# A nanobody against a Campylobacterota response regulator

The target is a response regulator from Campylobacterota, possibly just one domain of the protein. The site is a largely helical surface that mixes hydrophobic and charged side chains, and the binder is a 117-residue nanobody.

Target sequence: MKKIAIIDDETSILDILERFLSRKNLFDIHTFENPLTALDSIQKNNYDLILCDIMMPQMNGIELVKKIREIKPTQKIIMITAFSTEDKMIECDGIGVDDYLTKPFISMRDVENKVLDAINL

Starting nanobody: QVQLVESGGGLVQSGDSLRLSCTASGRTSSINFTGWYRQAPGKRRELVADITNSGSTYYADSVKGRFTISRDNTKDTVYLQMNSLKPEDTAVYYCNAWSLIEREDYWGKGTQVTVSS

In silico complex, binder last:
Amino acid sequence: MKKIAIIDDETSILDILERFLSRKNLFDIHTFENPLTALDSIQKNNYDLILCDIMMPQMNGIELVKKIREIKPTQKIIMITAFSTEDKMIECDGIGVDDYLTKPFISMRDVENKVLDAINL
Amino acid sequence: QVQLVESGGGLVQSGDSLRLSCTASGRTSSINFTGWYRQAPGKRRELVADITNSGSTYYADSVKGRFTISRDNTKDTVYLQMNSLKPEDTAVYYCNAWSLIEREDYWGKGTQVTVSS
């Protein structure tokens, strides 16, 4: 099974993503509210994909991605954004992320398709 | 709380059709998606089809073109129309609903579908 880390301080986002993406038994989903706990896990594990929210209180997602790139330069990463964070998407583009998901998730099917594309399934 | 009741299972011959119904009661407006799963003897439970509250549908490859999932919101009921049934479709079929607001999965007790050759 492909391993996915999902990092977002909003537990409702973690819950819907984990539940929906788990239903086909394709993914081993690991969720993190805390970006520091997530970083520790990423150092110790190989994730096929990371979904990372931009706006988090302990460490914003841009900072987290920079740290991930220091230890896993080729890690596939999708950023989770909102409309109000479009300027931060430009900064994420400079770092080199694979795709974006915009909250609120209007189509969970589209979310799933982006995940499948990033993992090459 | 949501309660799910399946109906429509039975014993049929290969090539026959059945329609399963899953009727929800309780806080049904909180459901984000509803799905049909099946479990054959000695196998893991697998997703057969699902439908989101926006109406988007998914089908497992083994049933594409033969099964159709649909929803009647006035009756809080999700249907699985099963056409061209095969012996390998024999399983207990379970209805599942998931609610973000309640953070809960809800499952029916299941309905047996048996397809003889």

Numbering runs sequentially along each chain, not by an antibody scheme. All structures and binding outcomes here are computed, and none has been checked by experiment.

At the start, the nanobody's F33, T52, W98 and L100 cover the helix bearing the target's I16, R19 and F20. Its D50 pairs with target R23 and R109, and its D105 with target R19. Each mutant is made from the current lead, initially this design, and compared with it.

## CDR1 and its neighbouring loops

The double mutation N32D, D105E is predicted to weaken binding. In the starting design, N32 in CDR1 has no steady partner, while D105 in CDR3 forms a salt bridge with target R19. The mutant cannot be placed reliably, so neither change can be singled out.

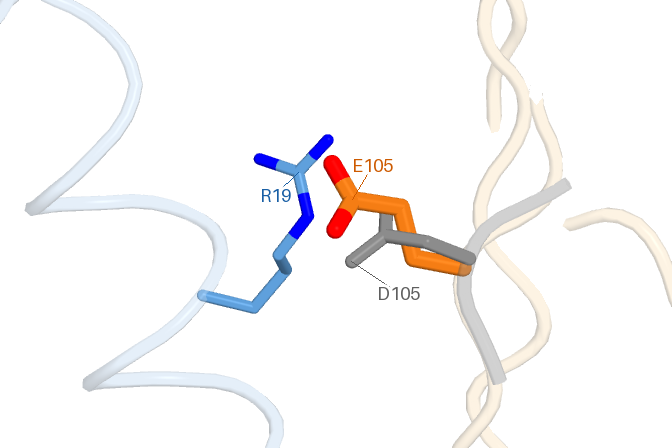
D105E beside target R19, overlaid on the earlier pose, with the old side chain gray, the new one orange and target residues blue. Dashes in these pictures mark polar contacts in a single prediction; some don't hold up in repeat predictions, and the text doesn't count them.

Combining N32D, F33V and T52S is predicted to strengthen binding greatly. The pose shifts, and D32 now rests against target S107 and M108, hydrogen bonding to the M108 backbone. V33 keeps the contact with target F20 but gives up R19, while S52 in CDR2 leaves F20 and grazes target R109. W98 gains target F20 and R23, and framework L47 gains K24, as the nanobody's N96, W98 and L100 release target R19, D15 and S12, respectively. The smaller side chains may allow this reseating, though the credit is shared. This mutant becomes the current lead.

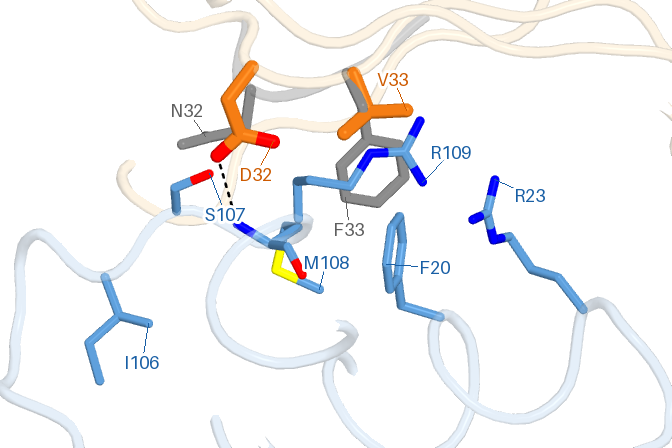
F33V and N32D near target F20, S107 and M108, with the old binder overlaid on the new pose.

E102D leaves predicted binding essentially unchanged. Neither acid at this CDR3 position makes a lasting contact with the target, and the lead stays.

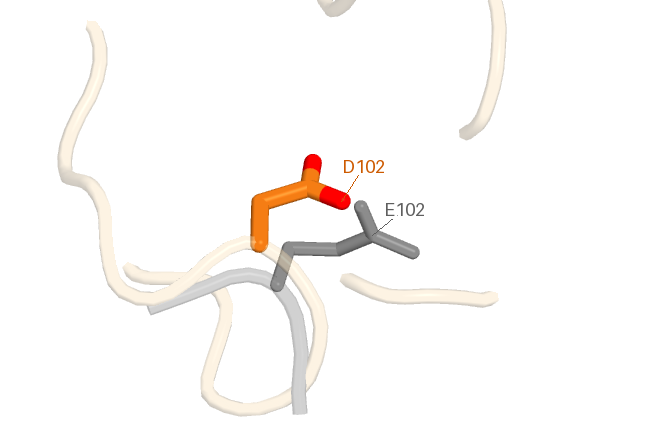
E102D, with no target residue near enough to draw.

With D32I and W98Y, predicted binding weakens sharply. No dependable pose emerges. Isoleucine cannot make a side-chain hydrogen bond to target M108, and tyrosine offers less surface than the tryptophan spanning target I16, R19, F20 and R23. Either loss could matter.

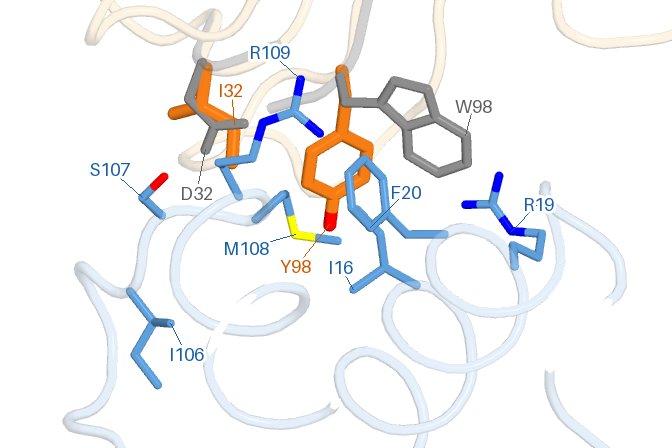
W98Y and D32I overlaid on the earlier pose, near target I16, R19, F20 and M108.

## CDR2 and the flanking contacts

The mutant carrying S56H, E104Y and D105E is predicted to bind more weakly. H56 only brushes target R109, where serine made a hydrogen bond. Y104 stays marginal, like the glutamate before it, and E105 preserves the salt bridge to target R19. The lost hydrogen bond is a plausible cause, but it is not isolated.

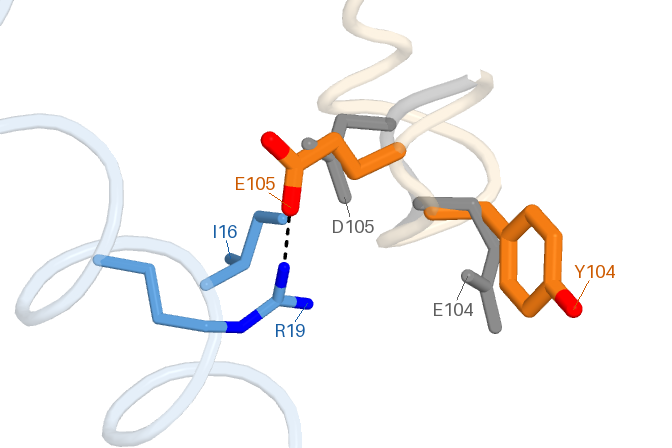
D105E and E104Y beside target I16 and R19.

D32P, I51Y and Y58F together are predicted to weaken binding severely. Proline removes the carboxylate facing target M108, tyrosine adds bulk where I51 skims target R109, and phenylalanine drops the hydroxyl from the ring lying against target K24. The complex is too uncertain to apportion blame.

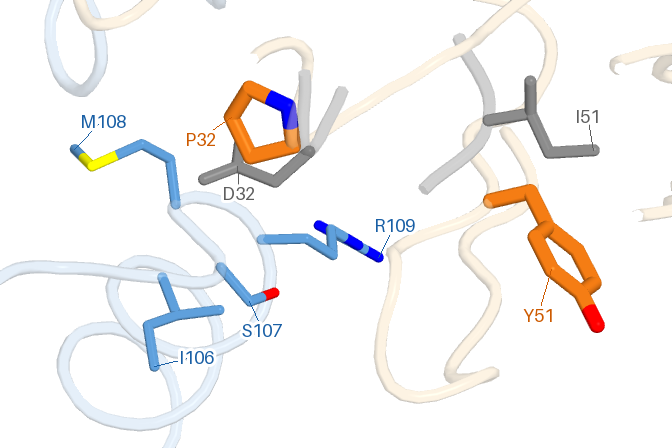
D32P and I51Y near target S107, M108 and R109.

D32N alone is expected to weaken binding drastically. Restoring the original asparagine leaves no reliable pose, although the side chain is nearly the same shape. Target M108 sits at the start of a helix, where exposed backbone NH groups favor a negative partner, so I infer that the charge matters in this lead.

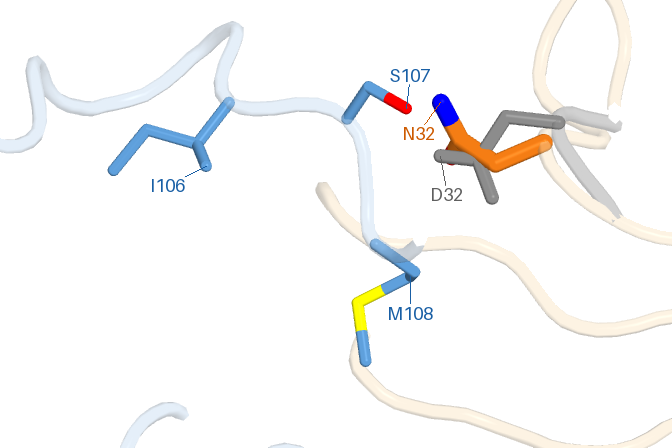
D32N overlaid on the earlier pose, beside target I106, S107 and M108.

Pairing S56N with Y58K also brings a large predicted weakening. Asparagine alters the group that hydrogen bonds to target R109, and lysine puts a positive charge where a ring met target K24. Repulsion is plausible, but there is no trustworthy pose to confirm it.

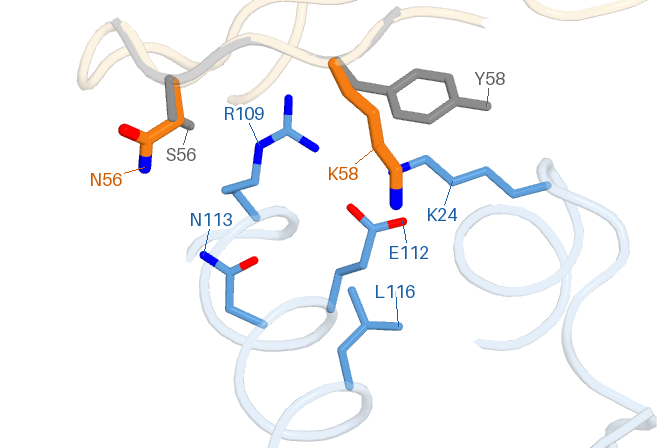
Y58K and S56N overlaid on the earlier pose, near target K24 and R109.

## CDR3 and the centre of the interface

L100I is predicted to strengthen binding. In the lead, leucine touches target I16, I106 and M108. Isoleucine keeps the latter pair and trades I16 for F105, so its branching probably suits this hydrophobic loop better. The mutant takes over as the current lead.

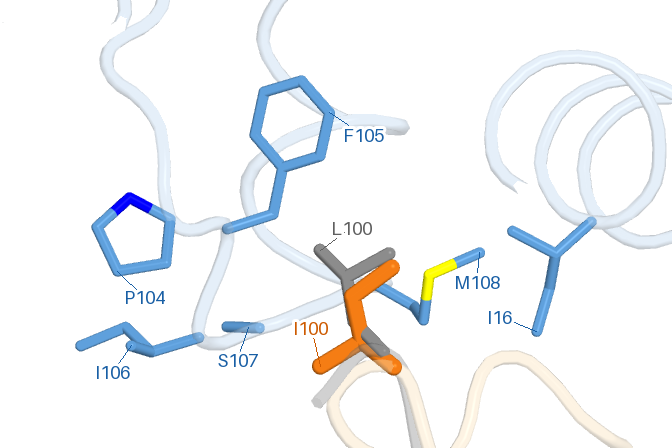
L100I among target I16, F105, I106 and M108.

Introducing D32L and W98I weakens predicted binding heavily. The nanobody no longer settles convincingly on the target. Aliphatic side chains presumably replace neither the hydrogen bond to target M108 nor the broad ring across the target's I16 to R23 stretch.

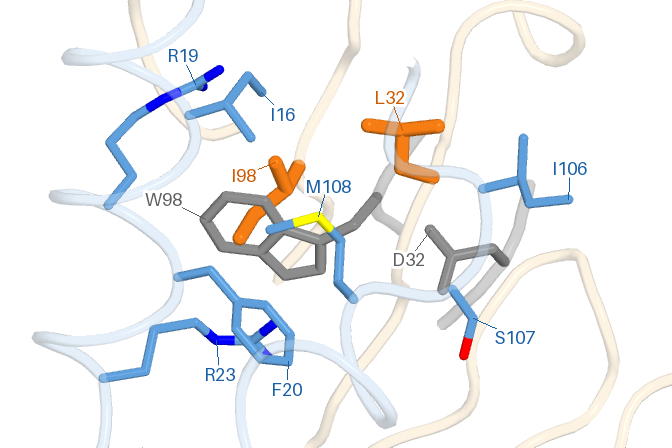
W98I and D32L near target I16, F20, R23 and M108.

R103L with D105E makes no real difference to predicted binding. Arginine has a salt bridge to target E10, a hydrogen bond to S12 and packing against S12 and I13, whereas leucine retains only I13. E105 still pairs with target R19. The arginine's polar contacts appear dispensable, perhaps because they are exposed to water. The lead is unchanged.

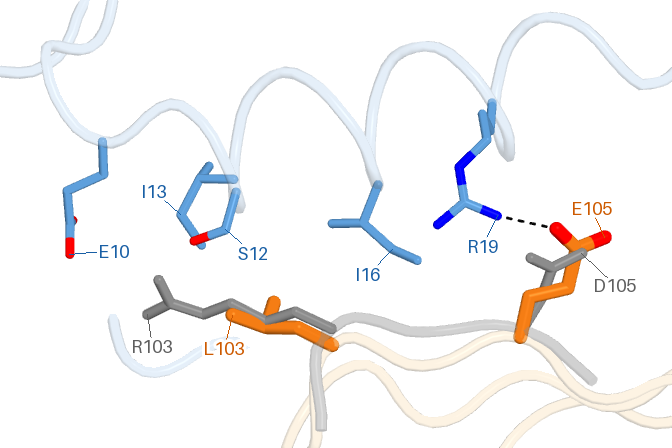
R103L and D105E near target E10, S12, I13 and R19.

S52W is predicted to weaken binding profoundly. Serine fits against target R109 in the lead, and with tryptophan the placement becomes unreliable. Most likely there is no room for so large a ring.

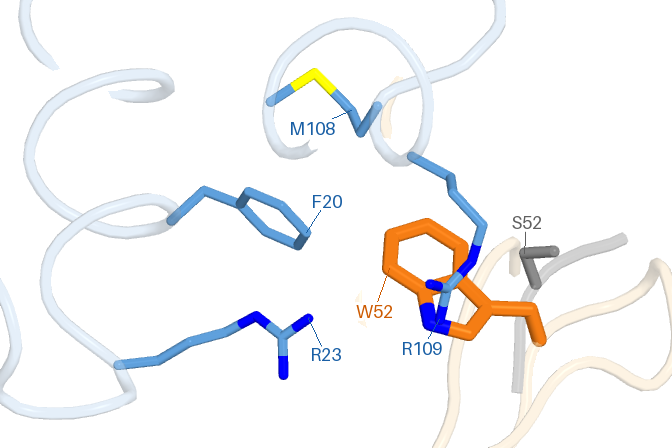
S52W near target F20, R23, M108 and R109.

## The charged rim

For D32R, Y58D and R103Y, the prediction is much weaker binding. These reverse the charge facing target M108, remove the ring beside target K24 and replace the arginine paired with target E10. No credible complex results. The reversal is a natural suspect given D32N, though the others may contribute.

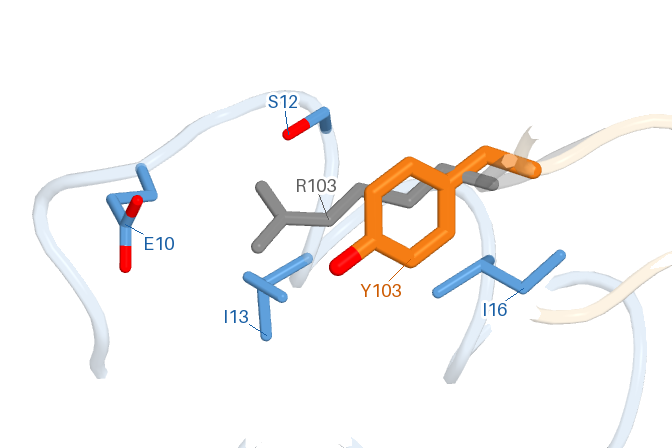
R103Y near target E10, S12, I13 and I16.

V33I, D50Y and E104W are together predicted to weaken binding a great deal. Bulk increases against target F20 and at peripheral position 104 of the nanobody, while D50's salt bridges to target R23 and R109 become impossible. Losing that acid looks costly, but with the pose unresolved this remains an inference.

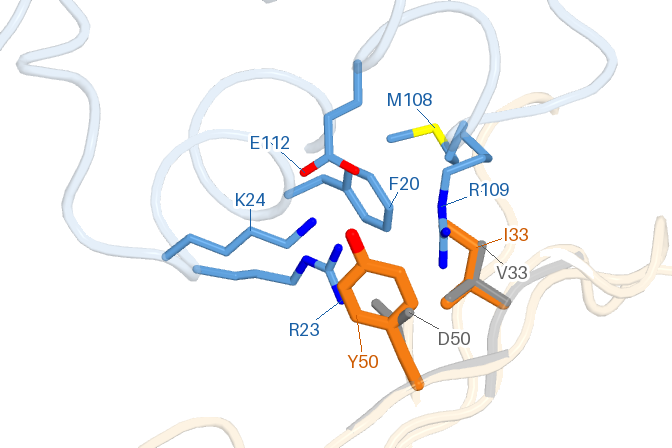
V33I and D50Y overlaid on the earlier pose, near target F20, R23 and R109.

Predicted binding falls steeply with Y58L and E104Y. Leucine replaces the flat ring against target K24, and tyrosine replaces an acid that only skirts target I16 and R19. The model finds no secure placement, leaving the two effects entangled.

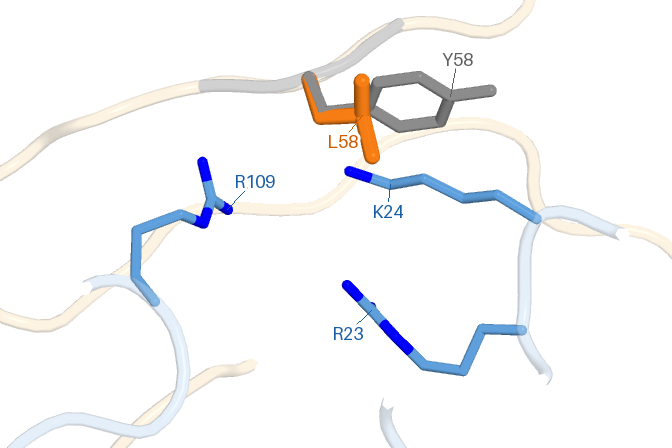
Y58L overlaid on the earlier pose, near target R23, K24 and R109.

Y58A with S99D is likewise predicted to bind far more weakly. A58 loses target K24 and just reaches R109, while D99 loses serine's faint touch on target I16. The changes spread: D50 swaps target R23 for K24, L47 leaves R23, and D32 stops packing against target M108. New hydrogen bonds from the nanobody's R45 and N96 to target N25 and R23 apparently do not compensate. Y58 may help hold the interface in register.

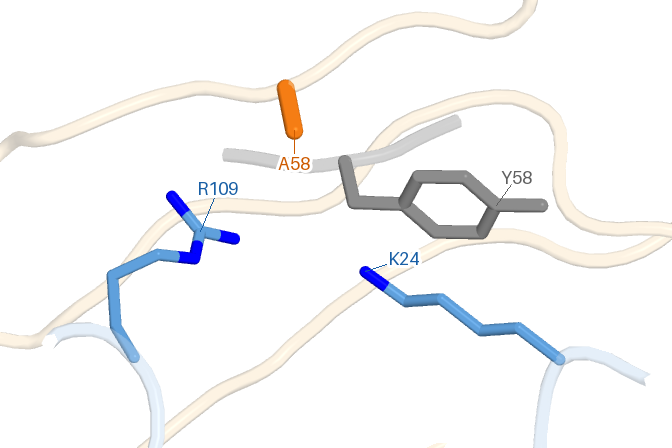
Y58A beside target K24 and R109.

## The outer positions of CDR3 and CDR2

I101L and R103L leave predicted binding about where it is. L101 grazes target F105, where isoleucine had no steady contact, and L103 exchanges the arginine's contacts for packing against target I16. The lead stays.

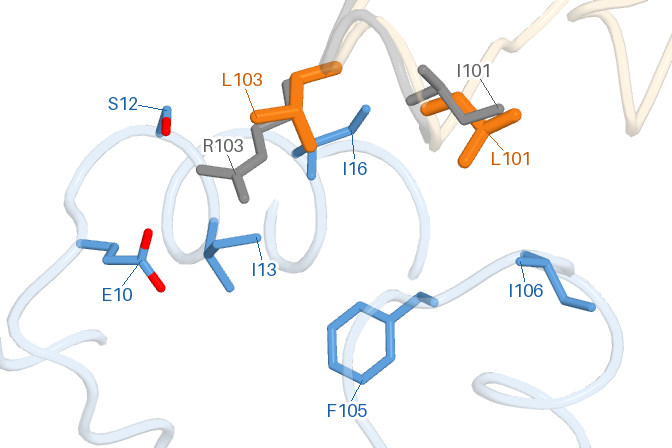
R103L and I101L near target E10, I13, I16 and F105.

S54D with R103L is predicted to strengthen binding. L103 again gives up target E10 and S12 and keeps I13. D54, replacing a serine with no steady partner, lies near target D110, a like charge. The contacts do not explain the gain. The neutral results of other R103L mutants hint at S54D, but it is never tested alone. Both mutations are kept.

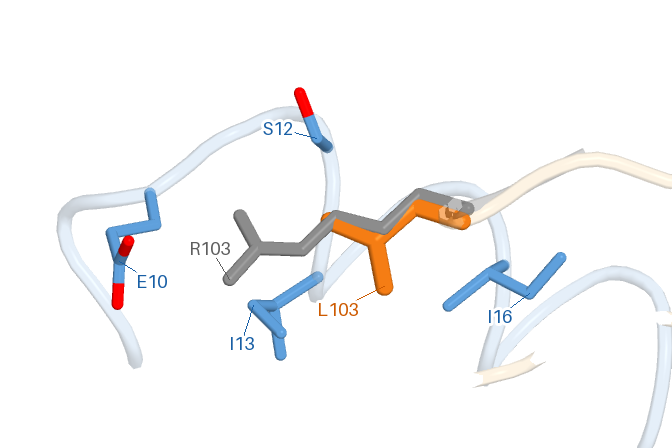
R103L near target E10, S12, I13 and I16.

## The whole interface

This last lead is the best design overall, carrying N32D, F33V, T52S, S54D, L100I and R103L. Its modelled interface is confident, and it is predicted to bind far more strongly than the start.

Final nanobody: QVQLVESGGGLVQSGDSLRLSCTASGRTSSIDVTGWYRQAPGKRRELVADISNDGSTYYADSVKGRFTISRDNTKDTVYLQMNSLKPEDTAVYYCNAWSIIELEDYWGKGTQVTVSS

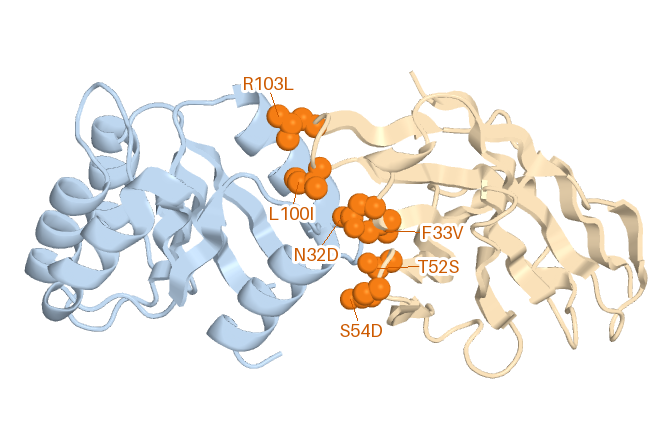
The final complex, with the target pale blue, the binder pale orange and side chains that differ from the start as orange spheres.

The predictions favor a hydrophobic centre ringed by acids. In the centre, the nanobody's W98 spans target I16, R19, F20 and R23, a compact V33 meets F20, and I100 fits against F105, I106 and M108. Around it, D32 engages the target's M108 backbone, D50 pairs with R23 and R109, and either acid at nanobody position 105 pairs with R19. Small, polar S52 and S56 suit target R109, and Y58 covers K24. Nanobody positions 101 to 103 look more forgiving, and D54 accompanies a gain for unclear reasons.

The clearest things to avoid, each shown by a single mutation, are losing the charge at nanobody position 32 and putting a large ring at 52. Replacing D50, S56, Y58 or W98 is also disfavored in the predictions, although that evidence comes only from combined mutations.